# A helical minibinder against a Bifidobacteriaceae phospholipid-binding protein

The surface this binder covers is mostly loop, with two short helical stretches and a little exposed strand, and it mixes hydrophobic side chains with acidic ones. It belongs to a PBP-family phospholipid-binding protein from Bifidobacteriaceae. The binder, 70 residues in three helices, meets it with helices 1 and 3. All structures and binding outcomes here are model predictions, not measurements.

Target sequence: MKISADFTTIPEDFTGAAAAENKLEGTPIVSYPFYIDEMQPEVRYLHWQLTDPDSIPVCGFEWIHWSATNVPVDALMFDFNDSHALQIPTDFSRAMPAMIPEAAQGRTSAASKFVGSTNPAVTMRYNGPTPPDQPHGYVLHVWGTATPLPQMNQGFWLNELYHKIRAHEGPIDEAEITLMANPAE

Starting binder: DRERSREAHEAFYELMRRVATGEGTSPEEIREAFDEFIADHSGDSDDPEVQRRIKKMRRIMEKVVERREQ

Predicted starting complex, target first:
């Protein structure tokens, strides 16, 4: 598996620098596009997390910005110029609940006691990068499986995804990419 | 080209998001909106790769319609 994007720094539209109409409760909610290529042939379902490990010095843990599970490969379109590259389009996080109800999105750290959001349109969607002081690296990790992970509900916590991945019987295809985001000024 | 493909995919997902939210449209109106979308974004329709993508987009659209009819 290989992950790519058309950028190495996440464009401002997907970050704390986004226009107010692309934010909810001050949180950027429009997800950035990316590509998945070179999947093992048995992969039929995709799962991913977007985390900020550079938040550890700030708050003591990685910040959870997005997670998804049981996204069927058959629900995604291939890129025209590369028939093997799957495209995850702009704003896919908000499209998923209506288009792909069999997939689930997990809770972000906005649902934690440190933020206390109760709005599912924030807590169960992409939360864009908002690094407070310096550029952070945001790690997108993708797993591919032949069968769906069992008993994954909307609003799962990321530890549930880890448990299901570790318990999965069969090949797991995986990759990650780190994309930078700048502080909003 | 890649930029045109990305724009077409984003327009398709936006159409499907509007459809899936139940914004007062019938299955027939959804199919008409999809056919119009295809006409607007598949101008070089004889390319086998374009035709394969249209077929997949139509399959996704029909699944969304089926869920609404249930």
């Amino acid at each position: 598996m290989k992950i790519s994007a058309d950028f190495t720094t996440i464009p401002e539209d997907f970050t704390g620098a986004a226009a107010a109409e692309n934010k909810l409760e001050g949180t950027p909610i429009v997800s950035y596009p990316f590509y998945i290529d070179e999947m093992q042939p048995e992969v039929r379902y995709l799962h991913w997390q977007l985390t900020d490990p550079d938040s550890i010095p700030v708050c003591g843990f990685e910040w959870i910005h997005w997670s998804a599970t049981n996204v069927p490969v058959d629900a995604l379109m291939f890129d025209f110029n590369d028939s093997h590259a799957l495209q995850i389009p702009t704003d896919f996080s908000r499209a998923m609940p209506a288009m792909i109800p069999e997939a689930a999105q997990g809770r972000t750290s906005a649902a934690s006691k440190f933020v206390g959001s109760t709005n599912p349109a924030v807590t169960m969607r992409y939360n864009g990068p908002t690094p407070p002081d310096q550029p952070h690296g945001y790690v997108l990790h993708v797993w591919g499986t032949a069968t769906p992970l069992p008993q994954m509900n909307q609003g799962f916590w990321l530890n549930e995804l880890y448990h299901k991945i570790r318990a999965h019987e069969g090949p797991i295809d995986e990759a990650e990419i780190t994309l930078m985001a700048n502080p909003a000024e | 080209d890649r930029e045109r493909s990305r724009e077409a995919h984003e327009a398709f997902y936006e159409l499907m998001r509007r459809v899936a939210t139940g914004e007062g449209t019938s299955p027939e109106e959804i199919r008409e909106a999809f056919d119009e979308f295809i006409a607007d974004h598949s101008g070089d329709s004889d390319d086998p790769e374009v035709q394969r993508r249209i077929k997949k987009m139509r399959r996704i659209m029909e699944k969304v319609v089926e869920r609404r009819e249930q």

Each design alters the working design, the best so far, and is compared with it.

## Design 1

Changing histidine 9 to arginine and methionine 57 to tryptophan makes binding less likely, by the model. His9 hydrogen-bonds to the target's Gln87, and both original residues lie against the target's Met77. The variant cannot be placed reliably, perhaps because two larger side chains crowd that methionine.

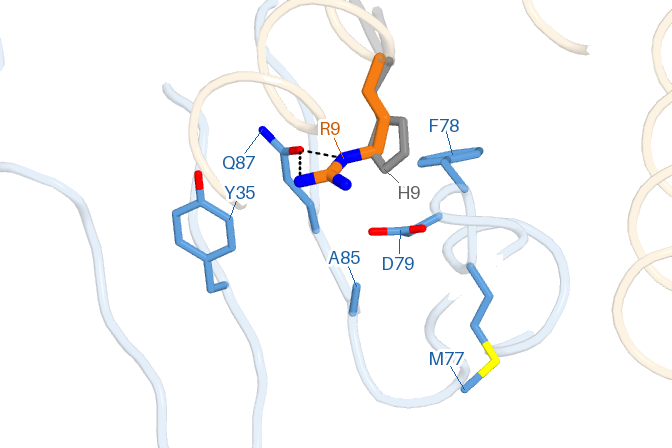
Histidine 9 to arginine near the target's Met77 and Gln87, with the old side chain gray, the new one orange and target residues blue. In every panel, a dashed line is a polar contact in that particular model; the discussion ignores those that don't recur across predictions.

## Design 2

With methionine 16 to glutamate and arginine 53 to proline, the design ranks worse. Its position on the target becomes uncertain. Glutamate puts a charge where Met16 touches the target's hydrophobic Met99. Proline may distort helix 3, and it cannot supply Arg53's hydrogen bond to the backbone of the target's Phe78.

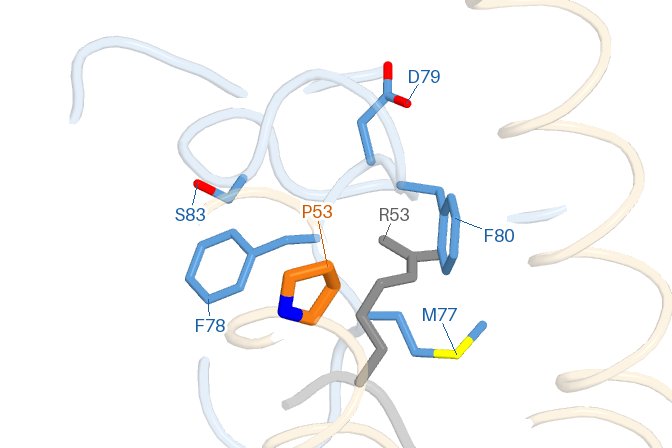
Arginine 53 to proline beside the target's Phe78, Asp79 and Phe80.

## Design 3

Arginine 2 to histidine, arginine 53 to lysine and arginine 67 to glutamine together rank worse. No dependable complex emerges. Arg2 forms salt bridges with the target's Asp6 and Asp79, Arg67 pairs with the target's Glu102, and Arg53 binds target backbone. With all three replaced, the loss cannot be assigned to one.

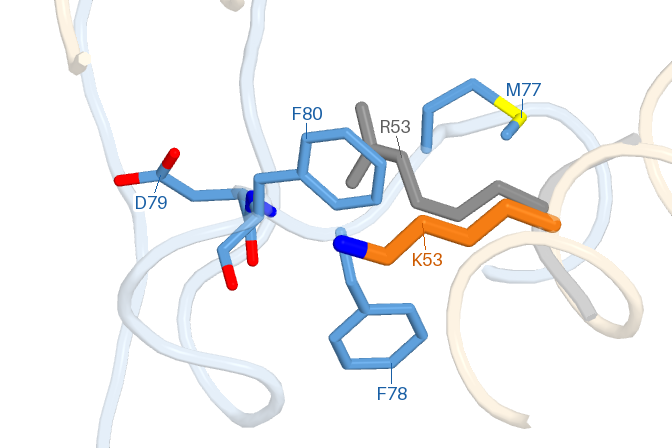
Arginine 53 to lysine, laid onto the earlier pose, near the target's Phe78, Asp79 and Phe80.

## Design 4

The model finds a binder with serine 5 to alanine and tyrosine 13 to alanine less likely to bind. Ser5 hydrogen-bonds to the backbone of the target's Phe80. Tyr13 rests against the target's Pro89 and Met99 and bonds to its Ala75 backbone. Alanine offers neither hydroxyl nor ring, which may be why the docking becomes unreliable.

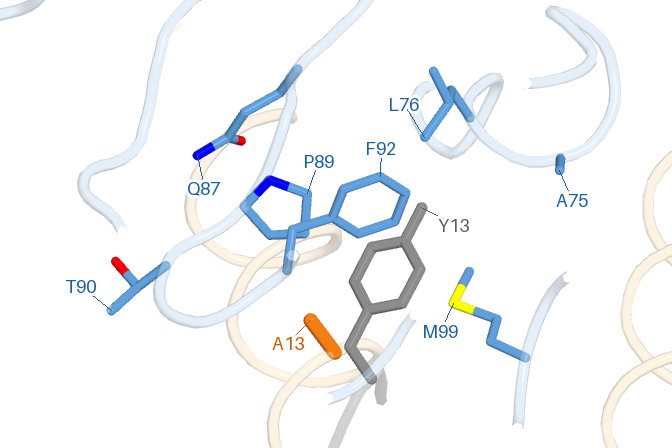
Tyrosine 13 to alanine among the target's Ala75, Pro89 and Met99.

## Design 5

Combining tyrosine 13 to alanine, glutamate 49 to threonine and arginine 67 to lysine ranks worse. The model settles on no clear arrangement. Glu49 only grazes the target's Phe80 and Ser83, and lysine keeps Arg67's charge. Losing the tyrosine ring is the likeliest cause, though that change is not tested alone.

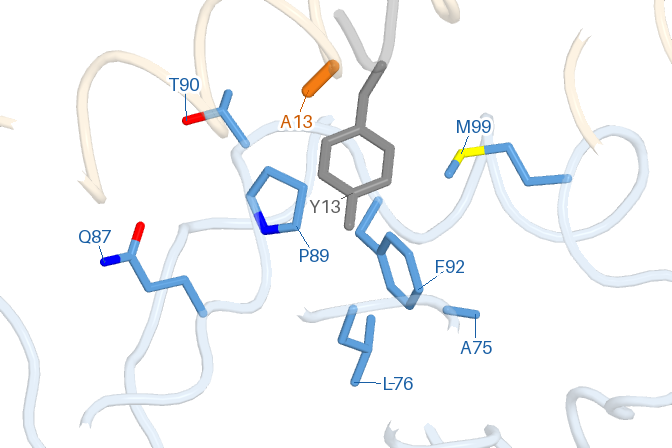
Tyrosine 13 to alanine, with the target's Leu76, Pro89 and Met99.

## Design 6

Aspartate 1 to asparagine, arginine 52 to threonine and lysine 56 to arginine leave the ranking about level. Arg56 forms a salt bridge with the target's Asp74, but approaches its positive Arg44 and gives up the lysine's contacts with target Leu76 and Met77. Asn1 loses a backbone hydrogen bond to the target's Asn81, while position 52 makes no lasting contact either way. Gains and losses seem to cancel, and the starting binder remains the working design.

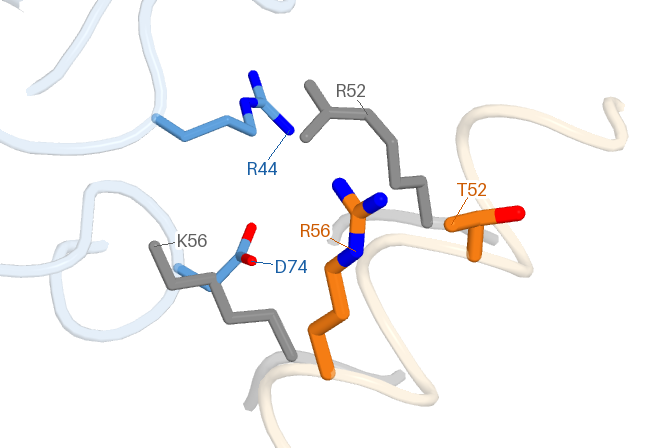
Lysine 56 to arginine and arginine 52 to threonine, with the old binder laid onto the new pose and the target's Arg44 and Asp74 drawn.

## Design 7

After glutamate 10 to alanine and methionine 16 to arginine, predicted binding is less likely. Alanine cannot keep Glu10's hydrogen bond to the target's Thr90, and the complex is poorly defined. Both charges have now been tried at position 16, each alongside another change, which hints that the target's Met99 prefers a nonpolar neighbor.

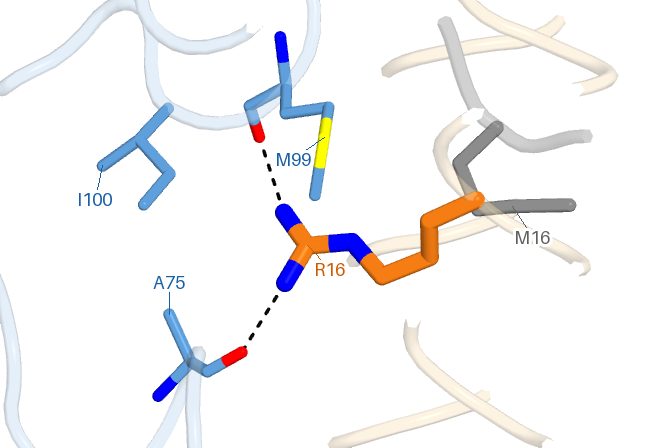
Arginine in place of methionine 16, next to the target's Met99 and Ile100.

## Design 8

The pair arginine 6 to threonine and alanine 20 to phenylalanine ranks worse. Threonine is too short and neutral to reproduce the binder arginine's salt bridge with target Asp6, and probably its hydrogen bond to target Tyr35. Ala20 sits against the target's Ala98, where a ring may not fit. The model offers no trustworthy placement to separate these explanations.

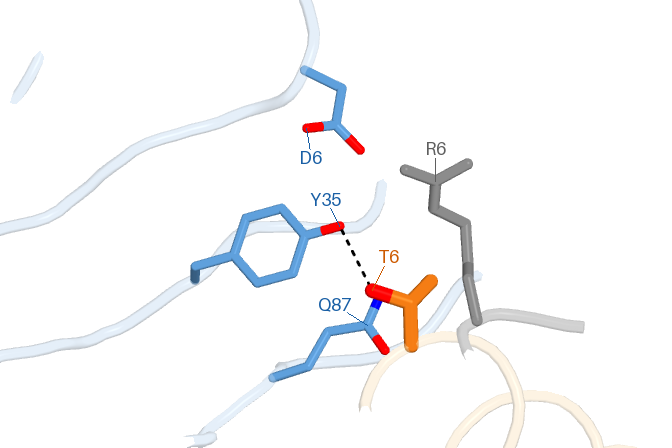
Arginine 6 to threonine facing the target's Asp6, Tyr35 and Gln87.

## Design 9

Serine 5 to phenylalanine, arginine 6 to histidine and methionine 57 to serine give a design less likely to bind, by the model. Its orientation is unresolved. Phenylalanine adds bulk beside the target's Phe80, histidine is a poor partner for the target's Asp6, and serine withdraws hydrophobic surface from its Met77. Any could contribute.

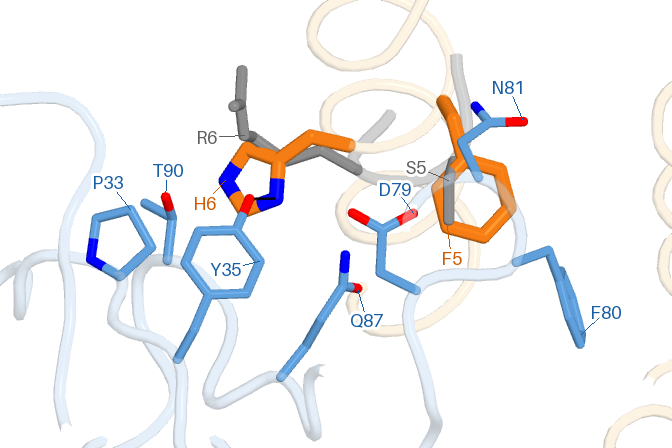
Serine 5 to phenylalanine and arginine 6 to histidine near the target's Tyr35, Asp79 and Phe80.

## Design 10

With arginine 2 to asparagine, alanine 20 to tyrosine and arginine 53 to phenylalanine, the ranking is worse. The binder finds no convincing seat. Two positive charges disappear from around the target's Asp79, and a ring again replaces the methyl group facing its Ala98, so lost attraction and crowding are both plausible.

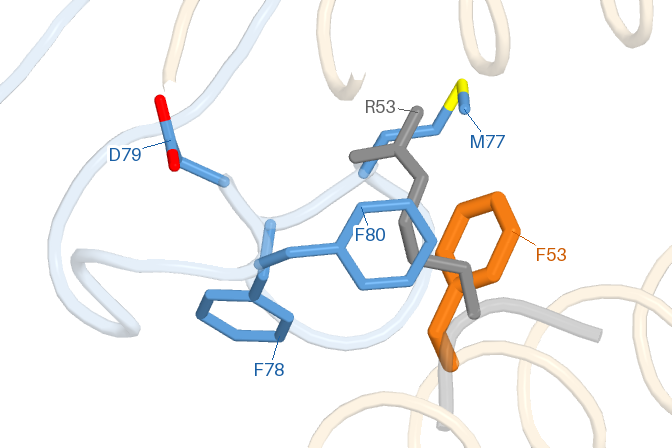
Arginine 53 to phenylalanine alongside the target's Phe78, Asp79 and Phe80.

## Design 11

Changing glutamate 49 to serine and valine 64 to tryptophan ranks worse. Both original residues merely brush the target, Val64 at its Met99, so lost contacts hardly explain why the placement becomes doubtful. Tryptophan may simply be too large here.

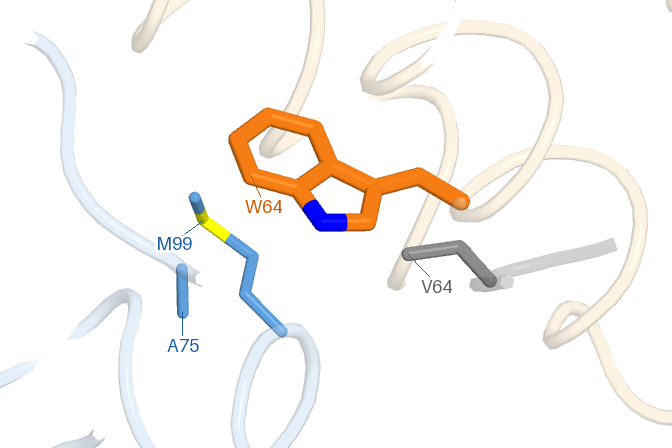
Valine 64 to tryptophan near the target's Ala75 and Met99.

## Design 12

Glutamate 3 to glutamine and threonine 21 to arginine make the binder far more likely to bind, by the model. Their own contacts do not explain this: position 3 stays clear of the target, and Arg21, replacing a threonine with no regular partner, approaches the target's like-charged Arg94.

The binder does shift. Its Arg2 gains salt bridges to the target's Asp37 and Asp82, while Asp1 and Ser5 each lose a hydrogen bond. A more positive binder may suit this acidic surface. This becomes the working design.

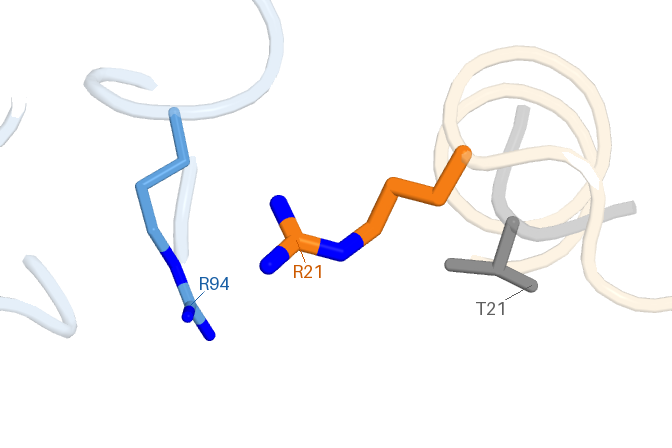
Threonine 21 to arginine near the target's Arg94, with the old binder laid onto the new pose.

## Design 13

Adding arginine 2 to lysine, histidine 9 to asparagine and alanine 33 to arginine ranks better. The binder moves again. Asn9 keeps the hydrogen bond to the target's Gln87 and trades a backbone bond with target Met77 for one with Phe78, so a compact amide seems to suit this loop.

Lys2 gives up the arginine's salt bridges and leans on the target's Phe80, while the binder's Arg6 picks up target Asp79 and Glu10 bonds to target Gln87. Arg33 has no stable target partner. No single change can take the credit, and all three carry forward.

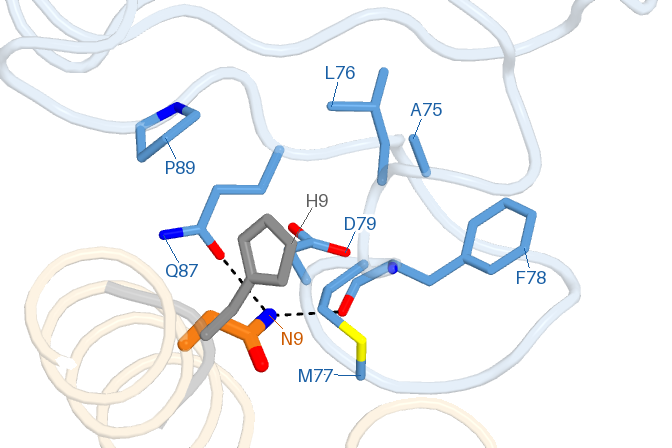
Histidine 9 to asparagine among the target's Met77, Phe78 and Gln87.

## Design 14

Lysine 2 to asparagine with asparagine 9 to aspartate is far less likely to bind, by the model. Asn2 leaves the target's Phe80 for its Asn81. Asp9 loses both of the amide's hydrogen bonds, and the binder's Arg6 and Glu10 also let go of target Gln87. Aspartate matches asparagine in size but lacks its hydrogen-bond donor, which probably undoes this network, although the lost lysine may matter too.

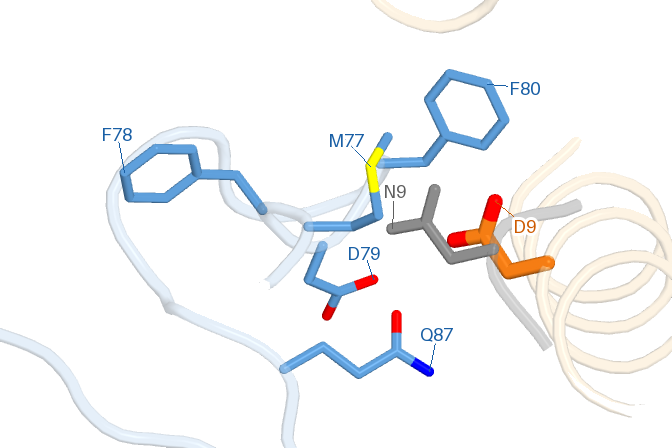
Asparagine 9 to aspartate beside the target's Phe78, Asp79 and Gln87.

## Design 15

The design with serine 5 to alanine and arginine 17 to aspartate ranks better. Ala5 keeps the contact with the target's Phe80, where the serine's hydrogen bond had already gone. Arg17 paired with the target's Asp91 but stood near its Arg94; Asp17 has neither interaction and lies against target Ala95 and Met99.

The binder's Arg21 now bonds to the backbone of target Arg94, Arg52 to that of target Asn81, and Tyr13 gains contact with target Met99. Relieving the cluster of positive charge may allow this closer fit. Both changes enter the working design.

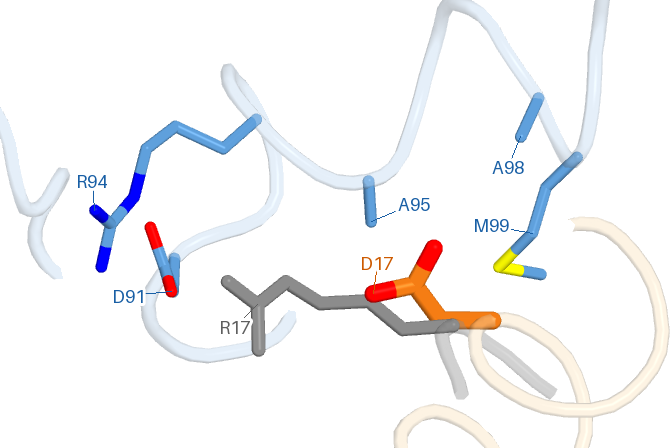
Arginine 17 to aspartate near the target's Asp91, Arg94, Ala95 and Met99.

## Design 16

Tyrosine 13 to alanine, aspartate 17 to tyrosine and aspartate 40 to glutamate rank far worse. Tyr13 touches the target's Leu76, Met77, Pro89 and Met99 and bonds to the backbone at Met77 and Gln87; alanine retains only Pro89. Tyr17 exchanges the target's Met99 for its Arg94, and position 40 stays off the interface. Every design lacking Tyr13 fares worse, which points to its ring, though other changes always accompany its loss.

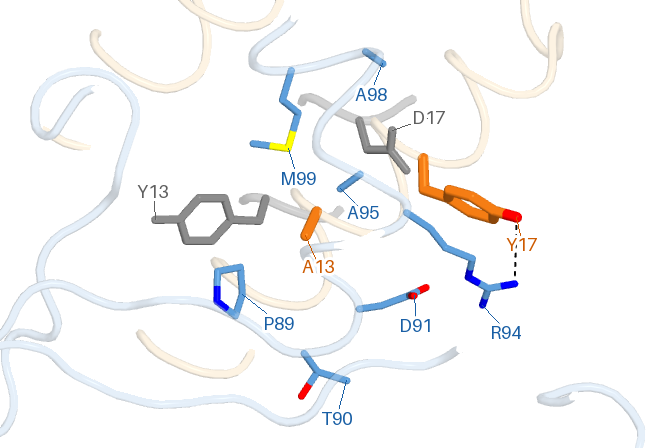
Tyrosine 13 to alanine and aspartate 17 to tyrosine, with the target's Pro89, Arg94, Ala95 and Met99.

## What this target favors

Design 15 is the best overall, carrying the changes from designs 12, 13 and 15. It ranks far better than the start, and its interface is predicted with confidence.

Final binder: DKQRAREANEAFYELMDRVARGEGTSPEEIRERFDEFIADHSGDSDDPEVQRRIKKMRRIMEKVVERREQ

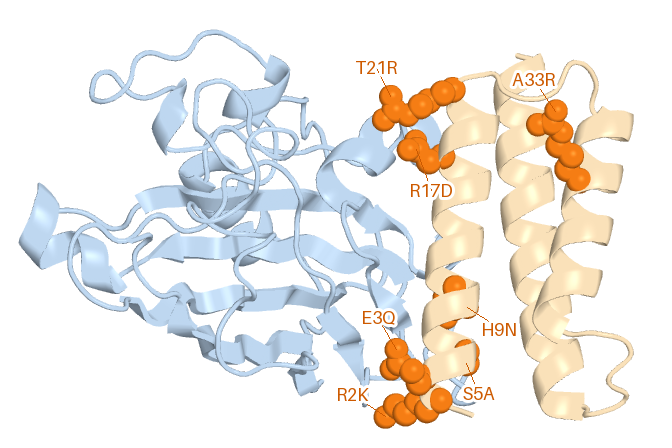
The final complex, target pale blue and binder pale orange, with side chains that differ from the start as orange spheres.

The predictions favor a hydrophobic center around the target's Met77 and Met99, supplied by the binder's Phe12, Tyr13, Met16, Met57 and Ile60, with the tyrosine also binding backbone. Beside it they favor a polar network: a neutral amide at position 9 for the target's Phe78 backbone and Gln87, glutamate at 10 for its Gln87 and Thr90, and arginine at 6 for its Asp6 and Asp79. On helix 3, long basic residues at 52, 56 and 67 reach target backbone, and Arg67 also pairs with target Glu102. Small side chains suit positions 5 and 20, and aspartate at 17 with arginine at 21 suits the region around the target's Arg94.

The predictions argue against removing the ring at 13, putting charge at 9 or 16, shortening Arg6, or adding bulky aromatics at 5, 20, 57 or 64. Each of these is an inference from changes made in combination.